# Designing a minibinder against an XRE family transcriptional regulator

The target is an XRE family transcriptional regulator from Paraburkholderia dipogonis.

Target sequence: MPYSFGARLIEERDRLGLTQGDICESTGINRKTQFAYERDHRYPDAGYLMTLLKQGFDVSYMLSGERPPRYGTVHEDLLCNVLVAVDTGLSRAGRSLDAARKAKLVALLYQTSSETGQVDPIVVQKAIDLLS

Starting binder: ESEIQLLRKLIKFAKWLRKQRKMSRRTLVYLFKLLYERFEEVKAEVAAQGAQKSEEEKEEEEELLEEVEELIELLKYAIEYRPEYEPEEEAD

This is the structural model for those sequences.
């Protein structure tokens, strides 16, 4: 587990598939400053952190080092809809996925559908086509 | 399914993803990671099967591999420098 703010900042940037340039563009800081944050030589202000929060960074994790589980926060209806959409999509395509790929697909669809609460059947179809 | 068919599926997915104008950056990143991981798998399969292929098959695979790599680089750029939607009459 990364144990410094800078290490967790890098981890979150990598998780989101973003470059240092992406952060510089969205926050208005220069690359030298971003390097300093990632090396724990300087720490950002709240404005920077708020910008990252809007981009999906887990700022609480970056600051605290903890990813507290959201116990009782599983969106049950969404998860049910994702599982149904995956099974329906596989059946309609006449395809199967092994358990590991199906689990990855379910997790991806749960994460990508969480903002709207709706599973996009086009995304389901495209992901199934890619993985099978 | 042949490695050529898998590469064509990757190309189709990448082209579809590039056309998504209203998709959130978060969703784009998740789908891009899925594409990238699948591409790494298919590259390994292509390398493992190379000895059993005609020169024509090898040439087609190289062309398709190049196309996937180009699409991945274009997607990286698009995600990194995604333009904000803004009416042009408001820009100076």

All structures and binding outcomes here come from computation, and none has been measured.

## 1. R21T and Y30R

The binder's R21 sits in a loop with no lasting target contact, while Y30, on helix 2, rests against the target's Q111 and T112. What happens with R21T and Y30R together?

The variant is about as good a predicted binder as the start, which remains the running best. R30 keeps the tyrosine's partners, reaches L108, hydrogen bonds to Q111 and forms a salt bridge with E115. The binder's T27 gains a hydrogen bond to E115, but its R26 loses one to Q111 and its L34 leaves A127. Gains and losses may cancel.

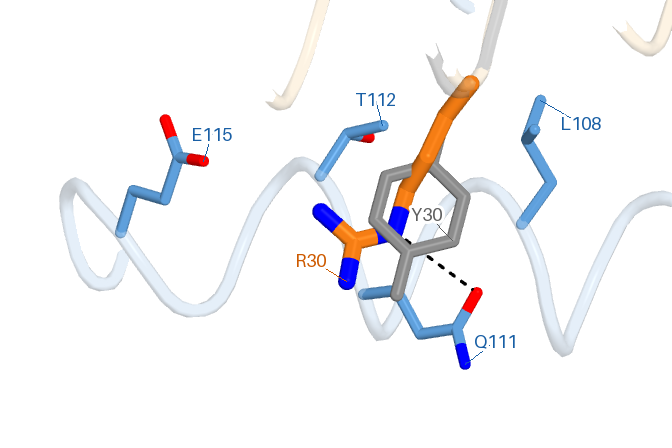
Y30R near the target's L108, Q111, T112 and E115, with the old side chain gray, the new one orange and target residues blue. Dashes in these pictures mark polar contacts in a single prediction; the discussion ignores those that don't recur across predictions.

## 2. L34M

On binder helix 2, L34 lies against a hydrophobic patch formed by the target's L108, A127, L130 and L131. How does the more flexible methionine of L34M compare?

Predicted binding is essentially unchanged, and the swap is not kept. M34 touches the same residues, probably because it resembles leucine in size and greasiness.

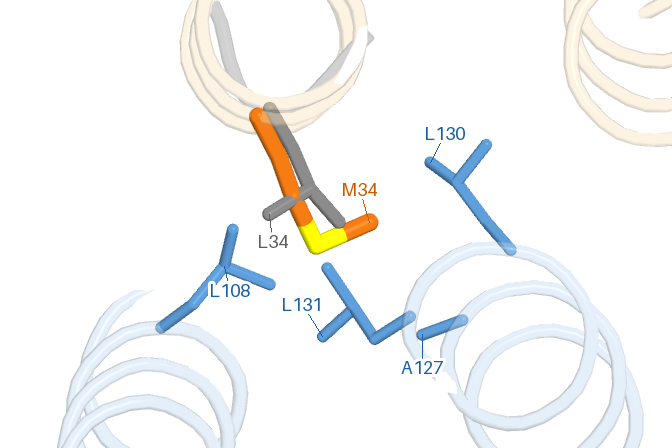
L34M with the target's L108, A127, L130 and L131.

## 3. K9H

K9, on binder helix 1, hydrogen bonds to the backbone of the target's last residue, S132, and lies near the similarly charged R95. What does K9H do here?

This variant is expected to be a weaker binder and is dropped. H9 only grazes the target's D129, and the binder shifts. Histidine is shorter and mostly uncharged, so losing the link to S132 seems to outweigh any relief from repulsion by R95.

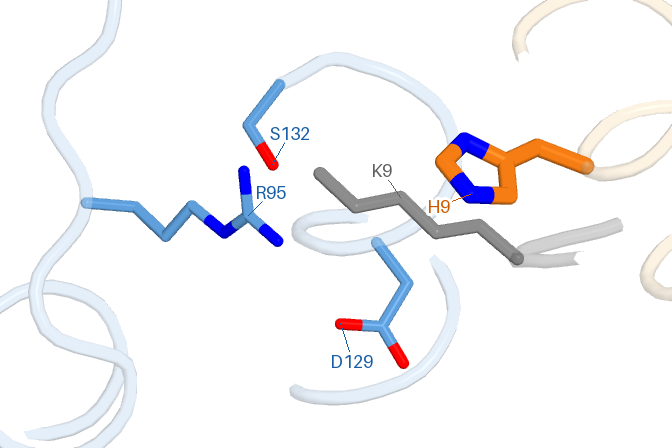
K9H with the target's R95, D129 and S132.

## 4. E40Q and E80A

Neither E40 on binder helix 2 nor E80 on helix 3 stays in contact with the target. Does removing their negative charges through E40Q and E80A matter?

The variant is expected to bind about as well as the running best, which stands. The binder moves somewhat, but neither new residue finds a steady partner, suggesting that these charges contribute little.

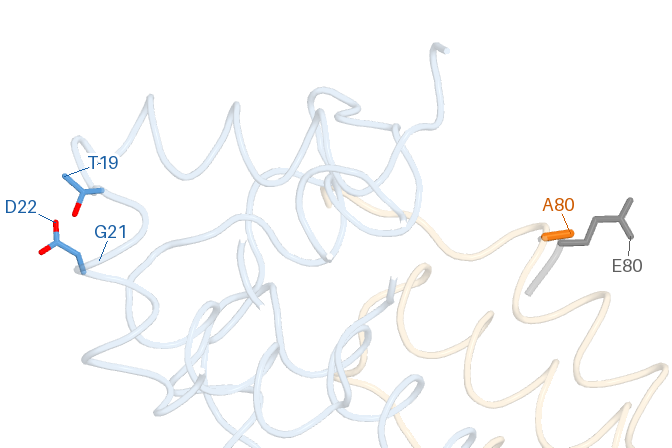
E80A with the target's T19, G21 and D22.

## 5. K9H and V29Q

The binder's K9 bonds to the target's S132 backbone, whereas V29 on helix 2 has no regular partner. How does K9H fare alongside V29Q?

The result is a poorer predicted binder, and both swaps are discarded. H9 brushes the target's D129 and L130, and Q29 makes no lasting contact. The binder's T27 gains a hydrogen bond to E115, while R26 loses its bond to Q111 and L31 leaves V123. Since K9H hurts alone, it is the likely cause.

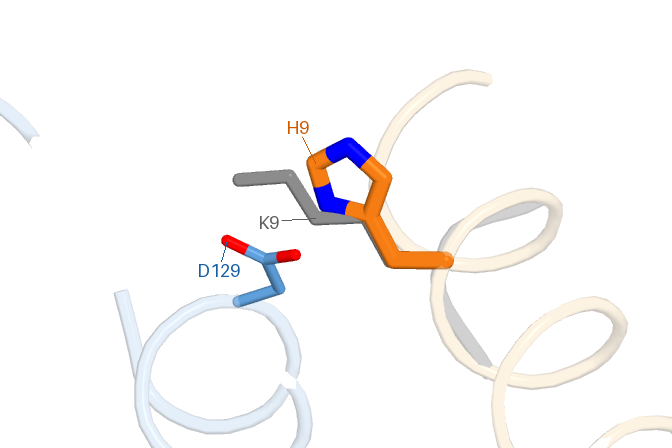
K9H beside the target's D129.

## 6. R38F and K53L

R38 on binder helix 2 lies against the target's L130 and hydrogen bonds to its backbone, with the positive R101 nearby. The binder's K53 is in a loop, without steady contact. What follows from the hydrophobic swaps R38F and K53L?

A much weaker binder is expected, so the running best stays. The binder takes a different position, and neither new residue holds on to the target. Phenylalanine cannot supply arginine's hydrogen bond, a plausible explanation, although the swaps are not tested separately.

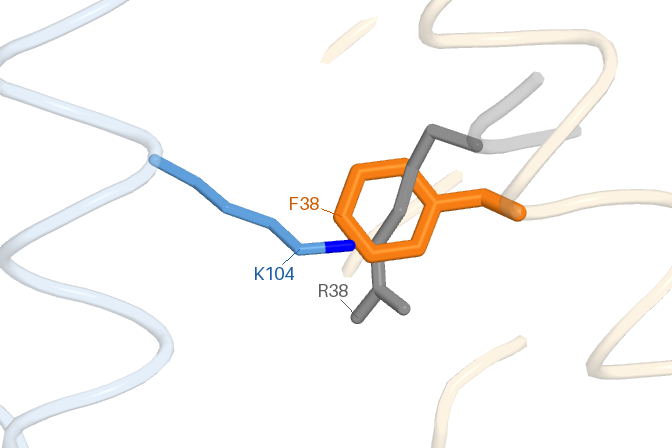
R38F beside the target's K104.

## 7. L34F

The binder's L34 covers the target's L108, A127, L130 and L131. How does this patch respond to the aromatic ring of L34F?

The variant is a better predicted binder and becomes the running best. F34 touches the same residues, so the gain probably comes from its broader surface filling the patch more fully. Nearby, the binder's L31 moves from V123 to T112, and R26 loses its hydrogen bond to Q111.

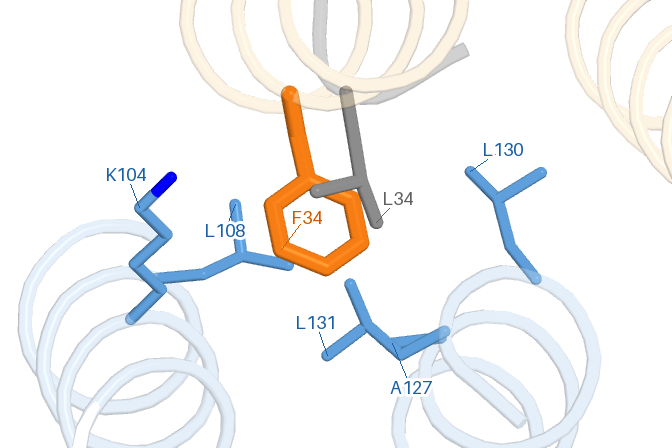
L34F with the target's K104, L108, A127, L130 and L131.

## 8. F13V and L31I

On binder helix 1, F13 presses against the target's K126 and L130. On helix 2, L31 meets L108 and T112. What comes of F13V and L31I, which keep both sites hydrophobic?

This is a far poorer predicted binder, with no reliable placement on the target, and it is set aside. Valine is much smaller than phenylalanine, and both new residues branch close to the backbone, which suits helices less well. Either swap could be responsible.

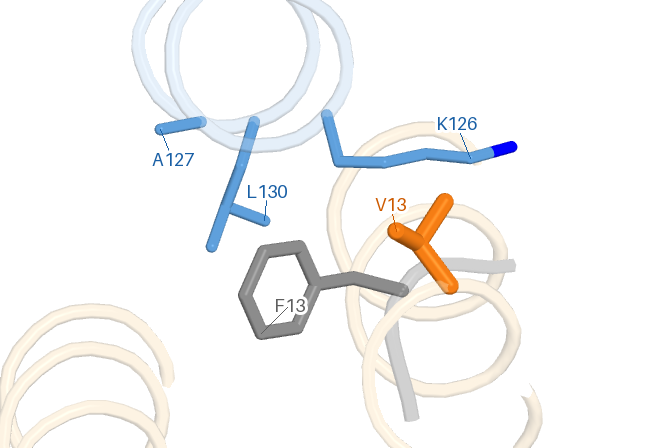
F13V, overlaid on the earlier design's pose, with the target's K126, A127 and L130.

## 9. L31A and F34L

The binder's L31 and F34 share the target's L108, with L31 also touching T112 and F34 covering A127, L130 and L131. What is the effect of shrinking both through L31A and F34L?

The variant is expected to be a weaker binder and is not kept. A31 scarcely reaches L108, and L34 meets only K104 and L108. The binder's L10 leaves L130, and its W16 leaves I122. New contacts appear, from binder K9 to D129 and from T27 and the S24 backbone to E115, but they apparently cannot replace the hydrophobic packing. Reversing L34F may account for some or all of the decline.

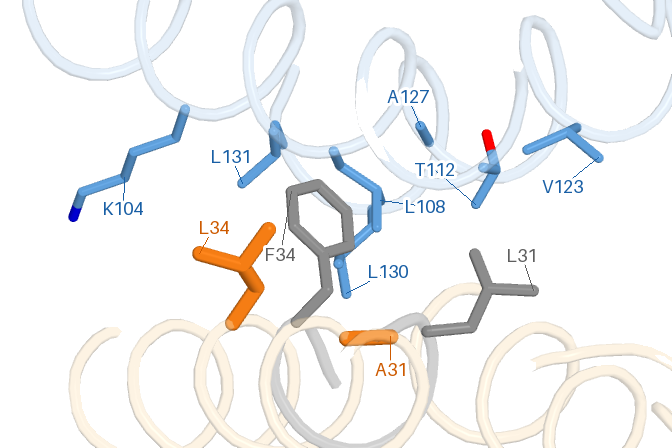
F34L and L31A with the target's K104, L108, T112, V123, A127, L130 and L131.

## 10. A91N

A91, in the binder's tail, has no stable contact with the target. Does the polar side chain of A91N make a difference?

The variant is an equally good predicted binder, or nearly so, and the running best is unchanged. N91 also stays clear of the target, which probably explains the indifference.

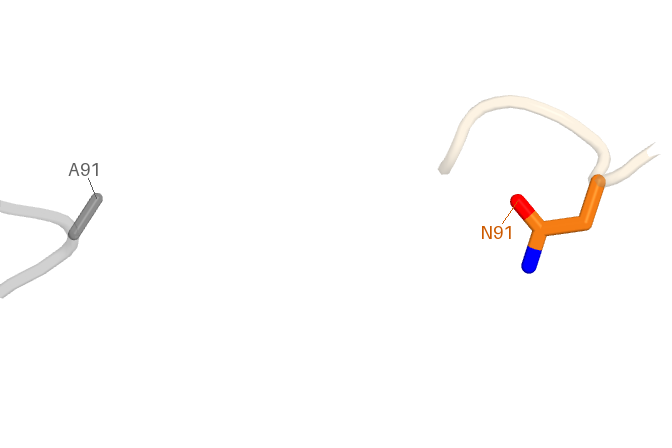
A91N, with no target residue close enough to draw.

## 11. S24L and E88I

In the running best, S24 in the loop before helix 2 hydrogen bonds to the target's E115. E88 in the binder's tail has no steady partner. How do S24L and E88I play out?

The variant is expected to be a far weaker binder and is rejected. It has no dependable position on the target. Leucine cannot hydrogen bond to E115, and it may also remove a serine cap from the start of helix 2. E88I could contribute too, as the later effect of neither swap is tested alone.

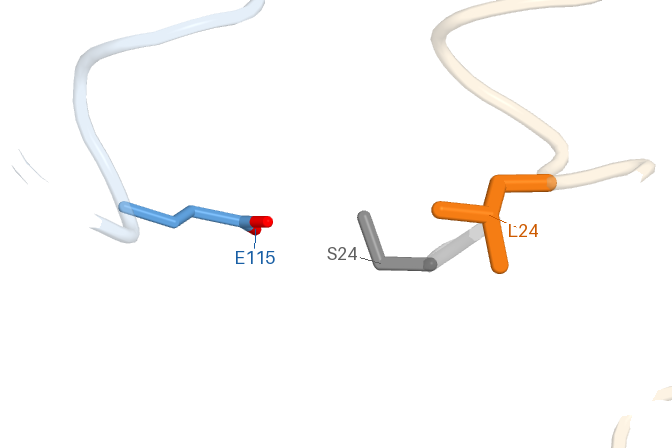
S24L, overlaid on the earlier design's pose, beside the target's E115.

## 12. E1Q and L10V

The binder's first residue, E1, now only skims the target's R95 and S132, while L10 on helix 1 rests on L130. What do E1Q and L10V bring?

Together they give a better predicted binder, and both join F34 in the new running best. Q1 hydrogen bonds to the S132 backbone, and V10 keeps the contact with L130. The binder's R26 gains a salt bridge with E115, and F34 extends to K104. A neutral amide may suit the target's negatively charged chain end better than glutamate, or valine may allow a closer fit. The credit cannot be divided.

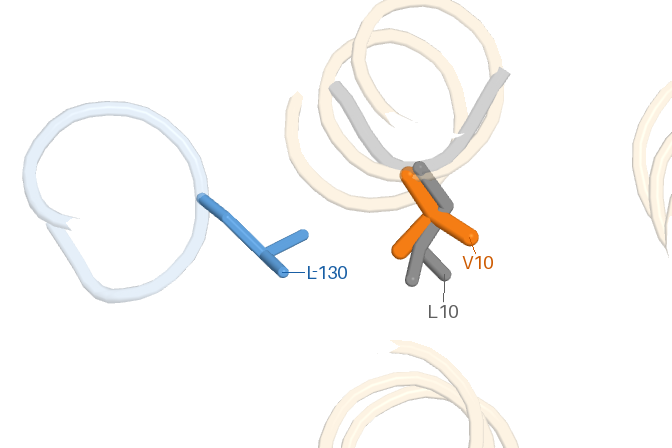
L10V beside the target's L130.

## 13. A91N

The binder's A91 still has no lasting partner on the target. Does A91N act differently in the updated design?

No real change in binding is expected, and alanine stays. N91 again makes no steady contact, consistent with a position outside the interface.

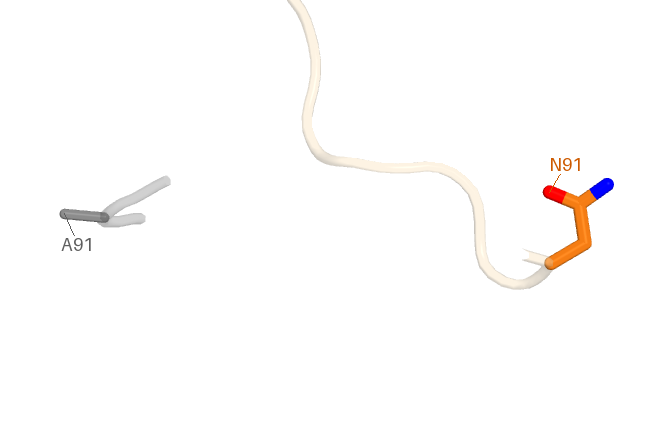
A91N, with no target residue within drawing range.

## 14. K9A

The binder's K9 still bonds to the target's S132 backbone, close to R95. What happens when K9A trims it to a methyl group?

The variant is a much poorer predicted binder, so lysine is retained. The binder sits differently, with A9 against the target's L130 and L131. Like histidine, alanine fails to make the S132 bond, suggesting that lysine's long reach and charged tip help hold the binder in place.

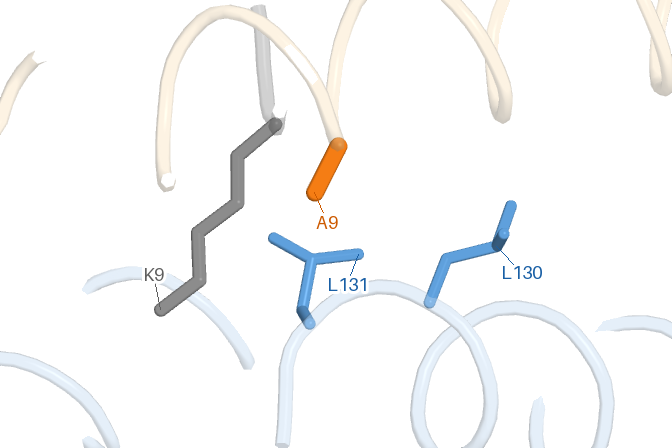
K9A with the target's L130 and L131.

## 15. P87A

P87 lies in the binder's tail and has no persistent target contact. What does P87A change?

A far weaker binder is expected, with no trustworthy placement on the target, and the swap is dropped. The contacts do not explain this. Proline restricts the backbone and might help organize the binder itself, but that is conjecture.

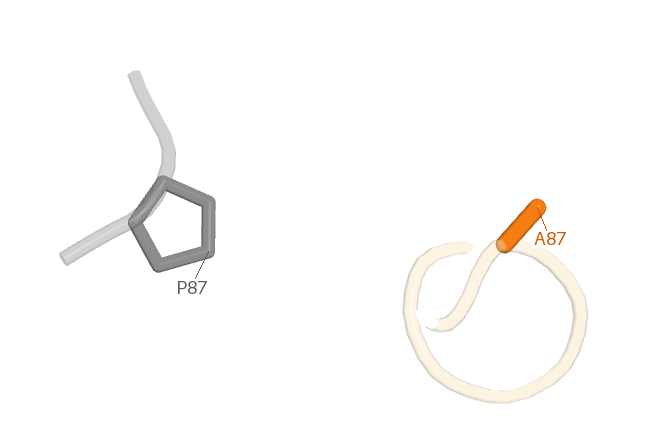
P87A, overlaid on the earlier design's pose, with no target residue near enough to draw.

## 16. K9H and Y30R

The binder's K9 bonds to the target's S132 backbone, and its Y30 lies against Q111 and T112. How do K9H and Y30R behave in combination?

They make a far poorer predicted binder, and neither is kept. H9 only brushes D129, L130 and S132. R30 keeps the tyrosine's partners and hydrogen bonds to Q111, but the binder's R26 loses its bonds to S114 and the Q111 backbone. The earlier variants point to K9H as the main cause, though Y30R may add to the loss.

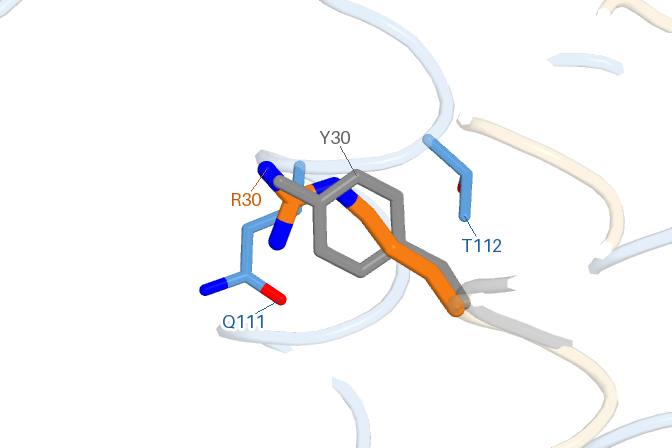
Y30R with the target's Q111 and T112.

## 17. F13Y and F34M

The binder's F13 meets the target's K126 and L130, while F34 now spans K104, L105, L108, A127, L130 and L131. Where do F13Y and F34M lead?

This variant is expected to be a weaker binder, so the running best stands. Y13 keeps the same partners, but M34 no longer reaches L105 or A127. The binder's V10 leaves L130, while R26 gains packing against E115. Methionine earlier only matched leucine, so losing the ring at 34 is a likely cause, although the added hydroxyl at 13 is not tested alone.

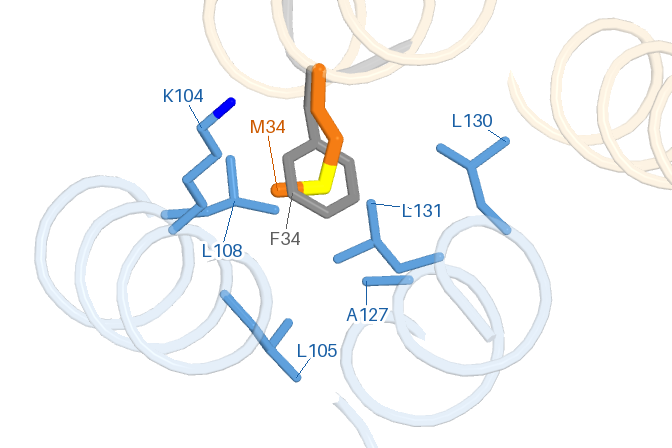
F34M with the target's K104, L105, L108, A127, L130 and L131.

## The final design and what the target wants

The best design overall comes from variant 12 and carries E1Q, L10V and L34F. It is expected to be a much stronger binder than the start, and its interface is predicted with confidence.

Final binder: QSEIQLLRKVIKFAKWLRKQRKMSRRTLVYLFKFLYERFEEVKAEVAAQGAQKSEEEKEEEEELLEEVEELIELLKYAIEYRPEYEPEEEAD

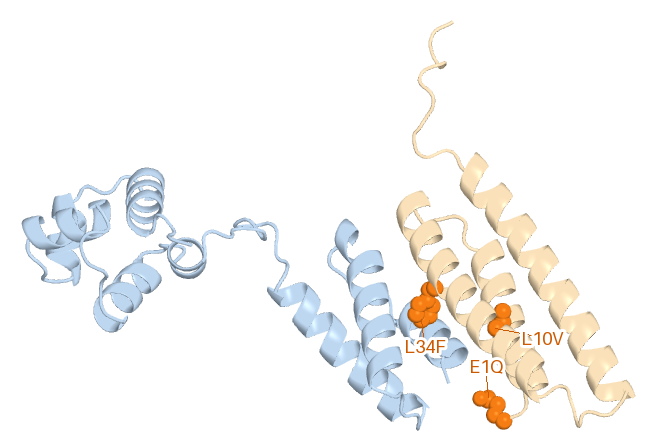
The final complex, with the target pale blue, the binder pale orange and the side chains that differ from the start as orange spheres.

The predictions favor a well-filled hydrophobic center. At binder position 34, phenylalanine is preferred to leucine and, by inference, to methionine for covering the target's L108, A127, L130 and L131. The binder's F13 and L31 flank it and are best retained, though both are changed only in paired swaps. V10 suffices against the target's L130. The binder's W16, never varied, covers I122, V123 and K126.

Around this center, the predictions favor polar anchors. The clearest is the binder's K9, bonded to the target's S132 backbone, which Q1 also engages. The binder's R38 holds the L130 backbone, and its E41 pairs with R101 and K104. At the other edge, the binder's S24 and R26 meet the target's E115, while position 30 appears to accept tyrosine or arginine against Q111 and T112.

The models argue against shrinking the central side chains, replacing K9 just because a like charge is nearby, or using the swap pairs that make S24 or R38 hydrophobic. Positions without contacts often tolerate change, but P87 shows that they cannot be assumed safe.